# Substitutions in a minibinder against mRNA interferase

Target, mRNA interferase: MEKICFKENNTKICDREITRGDLILVNFPDVGGSVQAGVRPAIVVQNNIGNKYSPCLIVAPLTSNISKNKTYFPTHVLLNKTSGVAKTSVVLCEQLATISKTKIISYLGHLTPNEMRRISQAICISLALTSHDVSANQKLA

Starting minibinder: QSADEKFEKGLELYKIFFEELMKNYDDKEDRDEAFENYVEQIRDNIGEDDHPEEIEELIEKLKEIKEEVDAQ

Predicted starting complex, target first:
Amino acid sequence: MEKICFKENNTKICDREITRGDLILVNFPDVGGSVQAGVRPAIVVQNNIGNKYSPCLIVAPLTSNISKNKTYFPTHVLLNKTSGVAKTSVVLCEQLATISKTKIISYLGHLTPNEMRRISQAICISLALTSHDVSANQKLA
Amino acid sequence: QSADEKFEKGLELYKIFFEELMKNYDDKEDRDEAFENYVEQIRDNIGEDDHPEEIEELIEKLKEIKEEVDAQ
Repeated sequence: MEKICFKENNTKICDREITRGDLILVNFPDVGGSVQAGVRPAIVVQNNIGNKYSPCLIVAPLTSNISKNKTYFPTHVLLNKTSGVAKTSVVLCEQLATISKTKIISYLGHLTPNEMRRISQAICISLALTSHDVSANQKLA
Repeated sequence: QSADEKFEKGLELYKIFFEELMKNYDDKEDRDEAFENYVEQIRDNIGEDDHPEEIEELIEKLKEIKEEVDAQ
């Protein structure tokens, strides 16, 4: 079991297990011109087996640089202050990133099941994921 | 571009993505759930304050698209 130790005001926060749906603050490295570089909040979207055993996470970054608290993209999910964000933000489900757990700065909160369902659908849209390939019964119809 | 142009382009994107989304589900129950989640996302992301009639027109069109897939 790898426990994630967050630093907050020079105090380690140990014993926090990272789970899918966690809102975390991450230092995104500059990996060849990524528009996501720098310190940004992000949602953990990786499955919990990976969250437990991998040195890396898969996350969707947030931006608060939005007009009139609106977004017009089907791959975006709007989050308001009740989700643990300081201000209204958008989850960018088309800008998924793999990050090292060592890049986690702090834990910010955890999304509701409803918010995670919307994020899951936006990821499916972004990646063109289908149930077609996971069901052998489709070949019999 | 103007706020109205962004809105109109957004409506078209939602329609295009929805057409592709409906191809992802073979079961009507799954399509119904995806439709309801998608409509909820539209209402959350765009809001209804500025253009309520156009949003309802989009939702009605999405329902027609889903029903056409259901009939296949």

All structures and outcomes here were predicted, and none was measured.

## Step 1: Y25L+N37I

The complex with the binder bearing Y25L+N37I was predicted to be tighter than with the starting design, and this variant became the baseline. The starting design had no reliably modelled binding position. In the variant, Ile37 on the binder's second helix packed against target Arg118 and Gln121, while Leu25, in a binder loop, only grazed target Ser131. Isoleucine may suit the hydrocarbon stems of those long polar side chains, but neither substitution was tested alone.

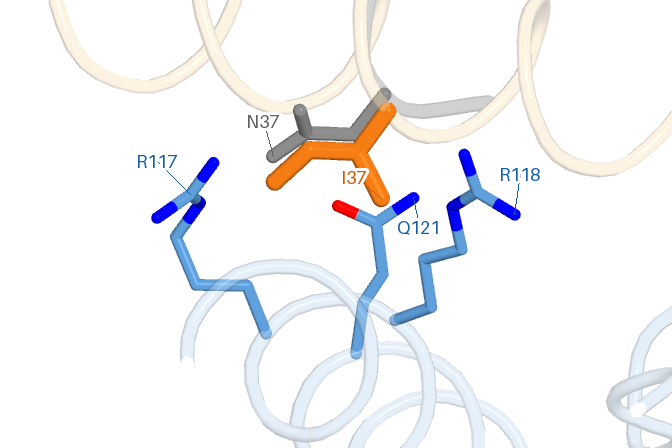
N37I beside target Arg117, Arg118 and Gln121, with the old side chain gray, the new one orange and target residues blue. Here and below, any dashes link polar atoms that lie close in one sampled model; the text follows the consensus of the predictions, so the two can differ.

## Step 2: L13G+I37L+Q41V

Versus the baseline, L13G+I37L+Q41V was probably a far weaker binder, and it was dropped. The model could no longer place it with confidence. Leu13, on the binder's first helix, had packed against target Phe73 and Pro74, and Gln41, on the second, had hydrogen-bonded to the backbone of target Pro74 and His76. Glycine has no side chain to pack, valine's cannot hydrogen-bond, and leucine reshaped position 37. Any of these could have contributed.

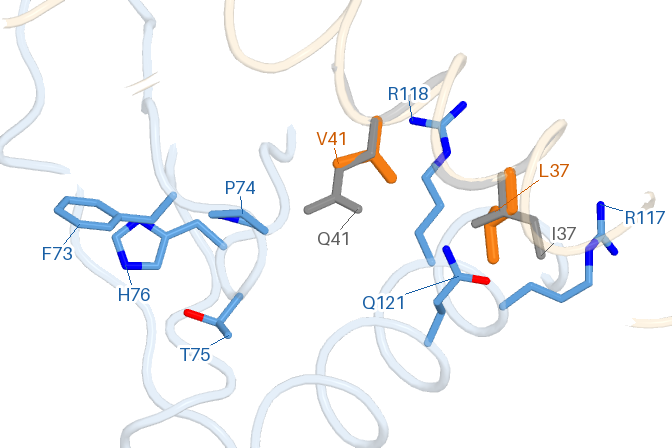
Q41V and I37L laid onto the earlier pose, near target Phe73 to His76, Arg117, Arg118 and Gln121.

## Step 3: D50F

Against the baseline, D50F lost heavily on predicted affinity and was discarded. Asp50, in a binder loop, had formed a salt bridge with target Lys70, and with phenylalanine there no dependable pose emerged. A large, uncharged ring was presumably a poor replacement for a carboxylate facing a lysine.

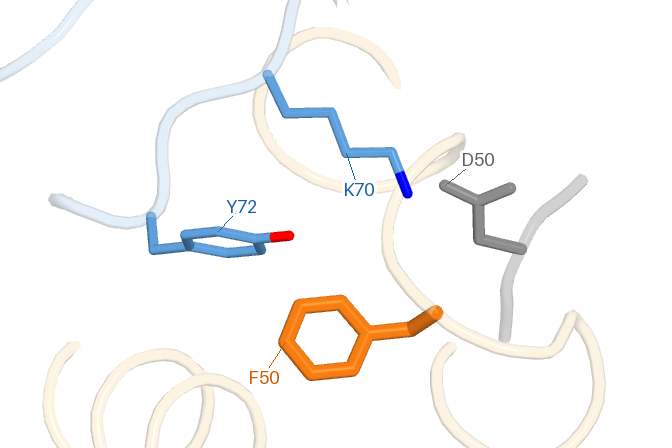
D50F laid onto the earlier pose, near target Lys70 and Tyr72.

## Step 4: N24F

The model suggested that N24F left affinity lower than before, so the baseline stood. Asn24, on the binder's first helix, had packed against target Thr130 and used its own backbone to hydrogen-bond with both the backbone and side chain of target Ser131. The variant's placement was uncertain. A bulky ring may have disturbed the close approach that such bonds require.

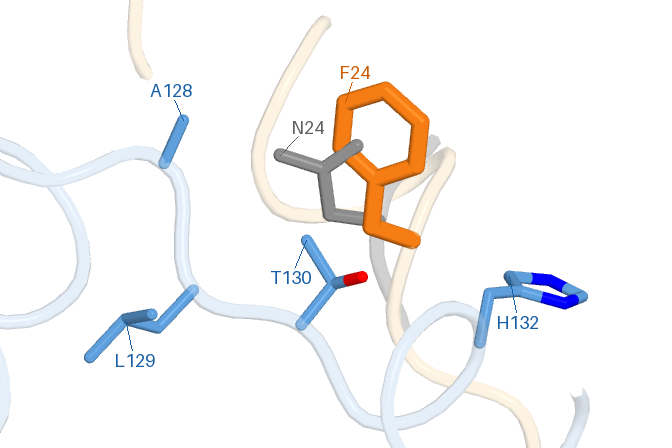
N24F near target Ala128, Leu129, Thr130 and His132.

## Step 5: A34N

A34N pushed predicted binding upward and joined the baseline. Ala34, on the binder's second helix, had bonded to target Gln121 only through its backbone. Asparagine kept that hydrogen bond and added one from its side chain, a plausible benefit because two amides can serve each other as donor and acceptor. Elsewhere, binder Asp26 came to pack against target His132, and binder Tyr38 against Gln121.

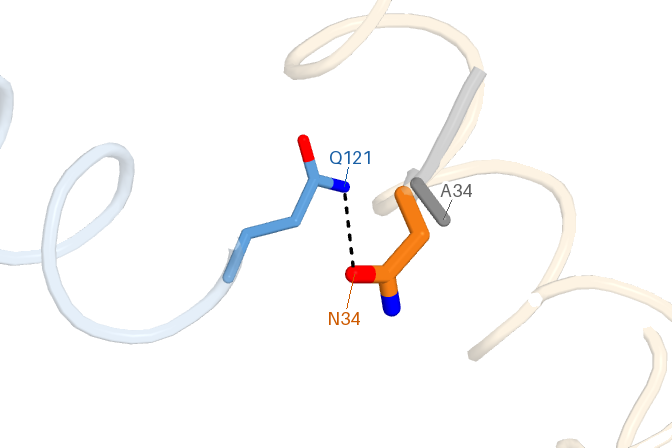
A34N next to target Gln121.

## Step 6: F17A

The binding outlook for F17A was likely positive, and it was carried forward. Phe17, on the binder's first helix, had touched target Pro74 and Ile125, whereas alanine reached only Pro74. Meanwhile, binder Asp49 gained a salt bridge with target Lys70. Lost packing would not itself explain a gain, but the ring may have been crowding the interface, and removing it may have let the binder settle.

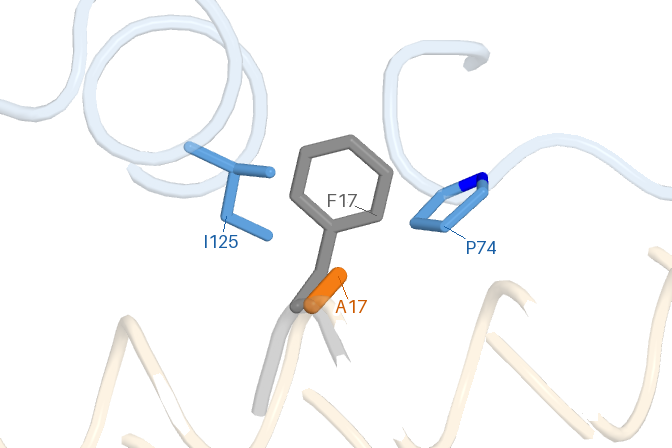
F17A with target Pro74 and Ile125.

## Step 7: Y14I+N45T

The complex with the binder bearing Y14I+N45T was likely far looser than with the baseline, and the pair was rejected. No convincing pose remained. Tyr14, on the binder's first helix, had packed against target Tyr72, Phe73 and Pro74 and hydrogen-bonded to the Phe73 backbone. Asn45, on the second, had rested against target Thr71, shared a backbone hydrogen bond with it, and bonded through its side chain to the backbone of target His76 and Leu78. Isoleucine lacks the ring and hydroxyl, and threonine lacks the amide, so either could have cost an anchor.

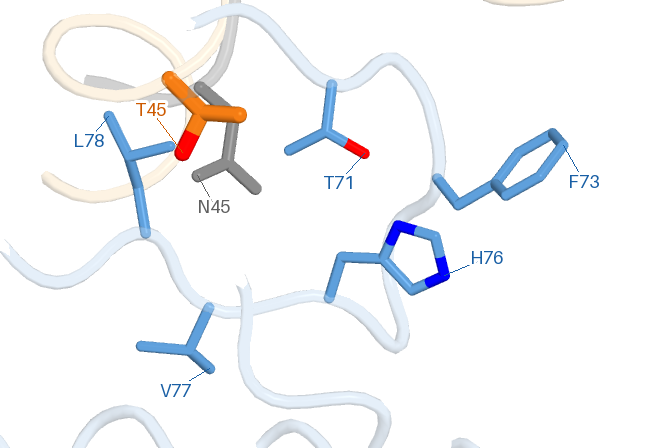
N45T laid onto the earlier pose, near target Thr71, Phe73, His76, Val77 and Leu78.

## Step 8: N24T

Versus the baseline, the N24T variant was probably the weaker binder, and it was set aside. Threonine preserved the binder's contacts with target Thr130 and Ser131 and added packing against target Leu129, so the contacts did not explain the decline. Its branch close to the backbone may have suited this part of the helix less well.

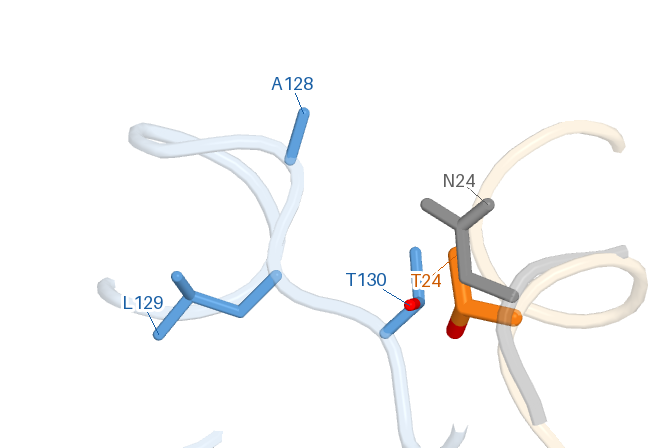
N24T beside target Ala128, Leu129 and Thr130.

## Step 9: N24F+E40D

Against the baseline, N24F+E40D lost by a wide margin on predicted affinity and was not kept. Binder Phe24 packed against target Ala128 and Thr130 but lacked the backbone bonds to Ser131, and binder Asp26 lost a hydrogen bond to target His132. On the binder's second helix, Glu40 had formed a salt bridge with target Arg118, which the shorter aspartate scarcely reached. N24F had already fared poorly on an earlier baseline, so the share due to E40D was unclear.

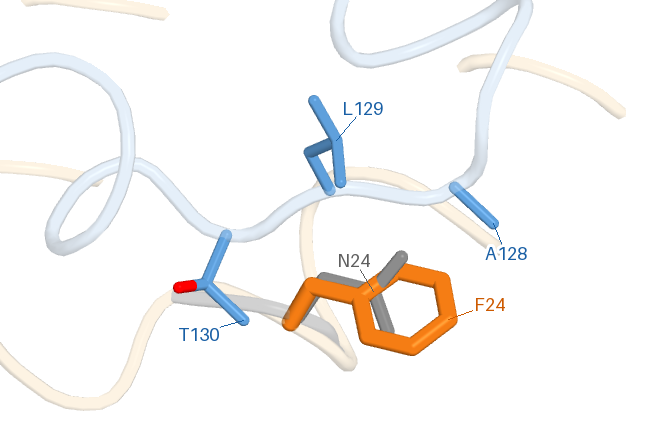
N24F with target Ala128, Leu129 and Thr130.

## Step 10: Q41N

The model suggested that Q41N left affinity higher than before, and it entered the baseline. By this stage, binder Gln41 was packing against target Arg118 and hydrogen-bonding to it. Asparagine, one carbon shorter, kept the packing but bonded instead to the backbone of target His76. The backbone of binder Tyr38 gained a hydrogen bond to target Gln121, while binder Glu40 lost its salt bridge with Arg118. The shorter amide perhaps seated the helix well enough to outweigh that loss.

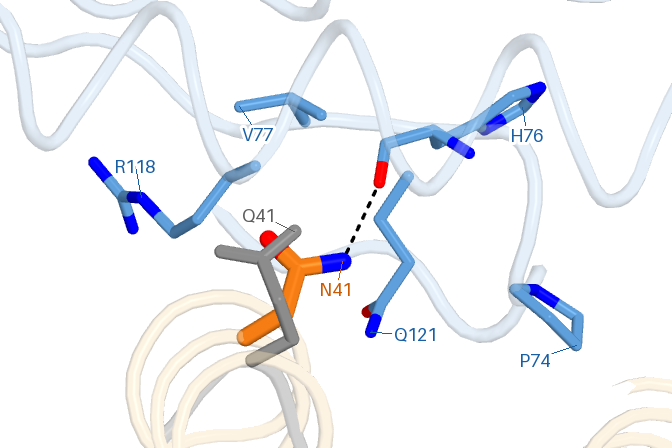
Q41N among target Pro74, His76, Val77, Arg118 and Gln121.

## Step 11: Y38F

Y38F moved predicted binding essentially nowhere, and the baseline kept its tyrosine. On the binder's second helix, both residues packed against target Gln121 and Ile125 and made a backbone hydrogen bond to Gln121. The hydroxyl therefore appeared dispensable.

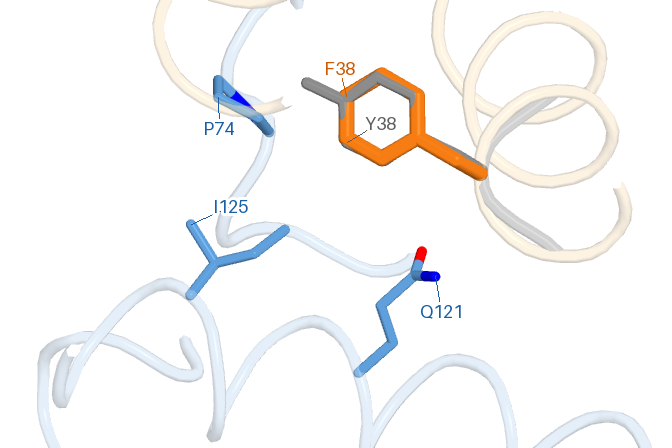
Y38F near target Pro74, Gln121 and Ile125.

## Step 12: Y38F+D44L+D50E

The binding outlook for Y38F+D44L+D50E was likely positive, and all three went into the baseline. Binder Phe38 again matched the tyrosine's contacts. On the same helix, Leu44 replaced the aspartate's salt bridge to target Arg118 with packing, and binder Asn41 gained a hydrogen bond to that arginine. In the binder's loop, Glu50 paired with target Lys68, whereas Asp50 had paired with Lys70. Since Y38F alone had been neutral, the gain probably involved D44L, D50E or both.

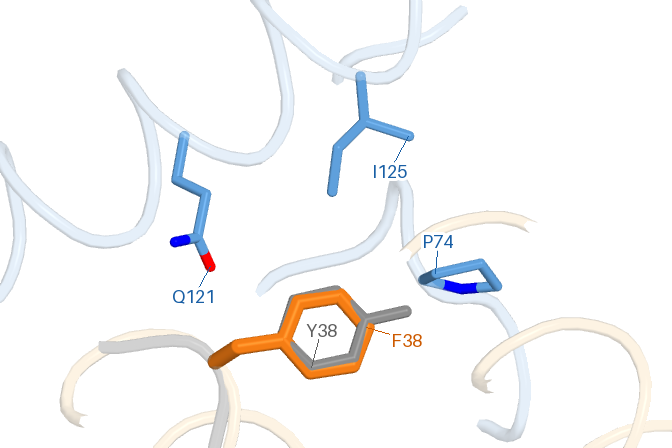
Y38F with target Pro74, Gln121 and Ile125.

## Step 13: N45W

The complex with the binder bearing N45W was likely looser than with the baseline, so asparagine stayed. Tryptophan packed widely, against target Ile66, Lys70, Tyr72, His76, Leu78 and Val90, but gave up the hydrogen bonds to target Thr71, His76 and Leu78. Other contacts shifted too. Binder Lys6 left target Tyr72 for the backbone of Asn69, binder Phe38 replaced Leu13 against target Pro74, and binder Ile46 lost its backbone bond to target Lys70. Extra packing apparently could not replace an amide matched to the target's backbone.

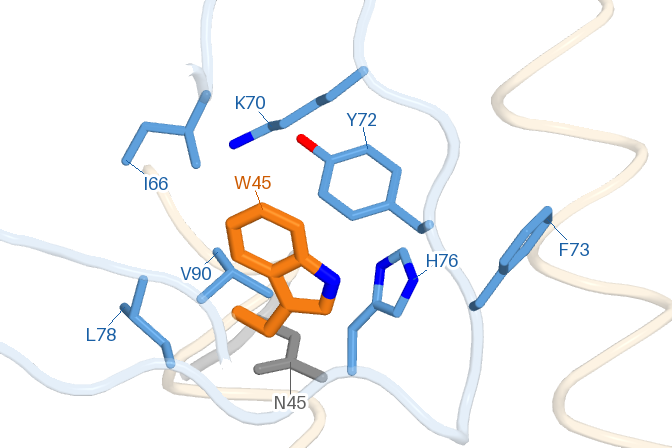
N45W among target Ile66, Lys70, Tyr72, Phe73, His76, Leu78 and Val90.

## Step 14: A17R

Versus the baseline, A17R was probably the weaker binder, and it was dropped. Binder Arg17 touched target Pro74 and Ile125, as the original phenylalanine had. Both large residues fared worse than alanine, which suggested limited room here. A charge beside two nonpolar residues may have added to the cost.

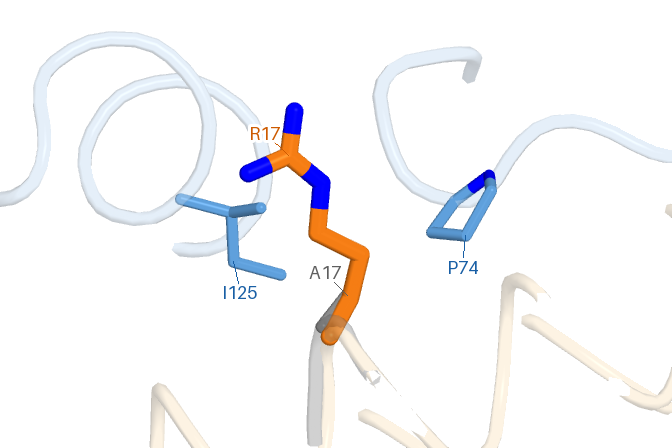
A17R near target Pro74 and Ile125.

## Step 15: N34D

Against the baseline, N34D lost on predicted affinity and was discarded. Binder Asp34 kept the backbone bond to target Gln121 but not the side-chain bond, and binder Leu21 lost its packing against target Ile125. Aspartate is about the size of asparagine, so its charge or its lack of a side-chain donor was the likely cause.

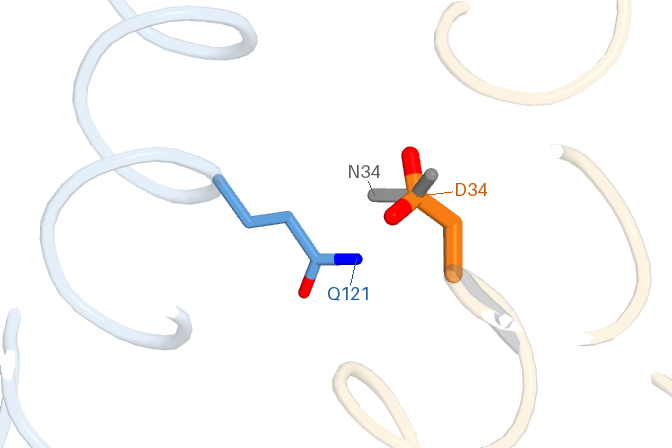
N34D next to target Gln121.

## Step 16: N41E

The model suggested that N41E left affinity lower than before, and the baseline was unchanged. Binder Glu41 packed against target Arg118 and formed a salt bridge with it, but the hydrogen bond to the target's His76 backbone disappeared, as did the packing of binder Leu44 on Arg118. Like glutamine, glutamate may have been too long to link the two target segments as well as asparagine did.

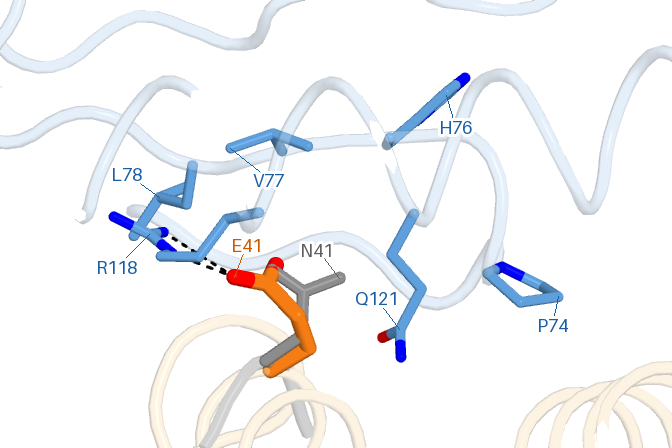
N41E among target Pro74, His76, Val77, Leu78, Arg118 and Gln121.

## Step 17: N34H+N41S+I46A

N34H+N41S+I46A pushed predicted binding downward and was not kept. Binder His34 retained both hydrogen bonds to target Gln121, but Ser41 lost those to target His76 and Arg118. Binder Ile46, on the second helix, had packed against target Tyr72 and made a backbone bond to Lys70, whereas alanine only brushed that loop. Binder Glu50 gained a salt bridge with Lys70, but binder Lys6, Tyr14 and Leu21 each lost a contact. The two shortened side chains were the likelier causes, though none of the three substitutions was isolated.

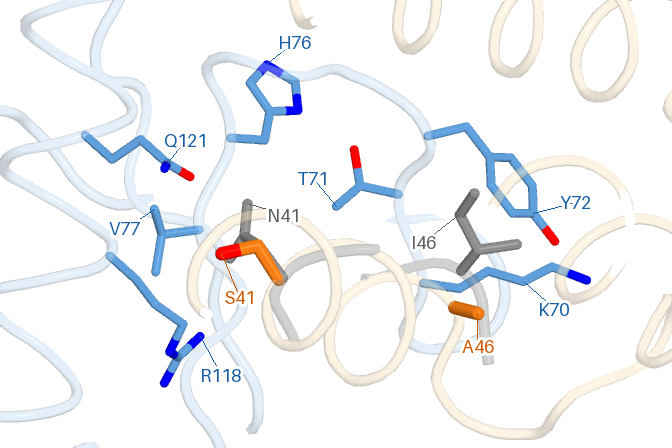
N41S and I46A near target Lys70, Thr71, Tyr72, His76, Val77, Arg118 and Gln121.

## The resulting design

The best design came from step 12 and carried F17A+Y25L+A34N+N37I+Y38F+Q41N+D44L+D50E. It was predicted to bind far better than the starting design, with a confidently modelled interface.

Final minibinder: QSADEKFEKGLELYKIAFEELMKNLDDKEDRDENFEIFVENIRLNIGEDEHPEEIEELIEKLKEIKEEVDAQ

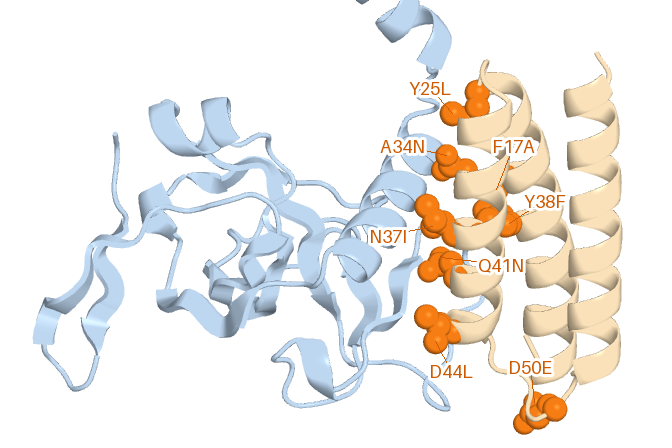
The whole final complex, with the target pale blue, the binder pale orange and side chains that differ from the start as orange spheres.

## What the target wanted from a binder

Along the target loop from Tyr72 to Pro74, the predictions favored nonpolar and aromatic packing, supplied by binder Phe7, Leu13, Tyr14 and Ile46, with a small alanine at 17. Along the target helix bearing Arg118, Gln121 and Ile125, the favored design used hydrophobic side chains at binder positions 21, 37, 38 and 44. Tyrosine and phenylalanine served equally at 38.

Asparagine was preferred at four binder positions: 34 for target Gln121, 41 for the His76 backbone and Arg118, 45 for the His76 and Leu78 backbone, and 24, where the binder's own backbone met Ser131. Acidic residues at binder positions 49 and 50 complemented target Lys70 and Lys68, while binder Asp26 bonded to target His132.

The predictions argued against bulky residues at binder positions 17, 24, 45 and 50, threonine at 24, and acids in place of the amides at 34 and 41. They favored small amides placed to hydrogen-bond over replacements that offered only more packing or another salt bridge.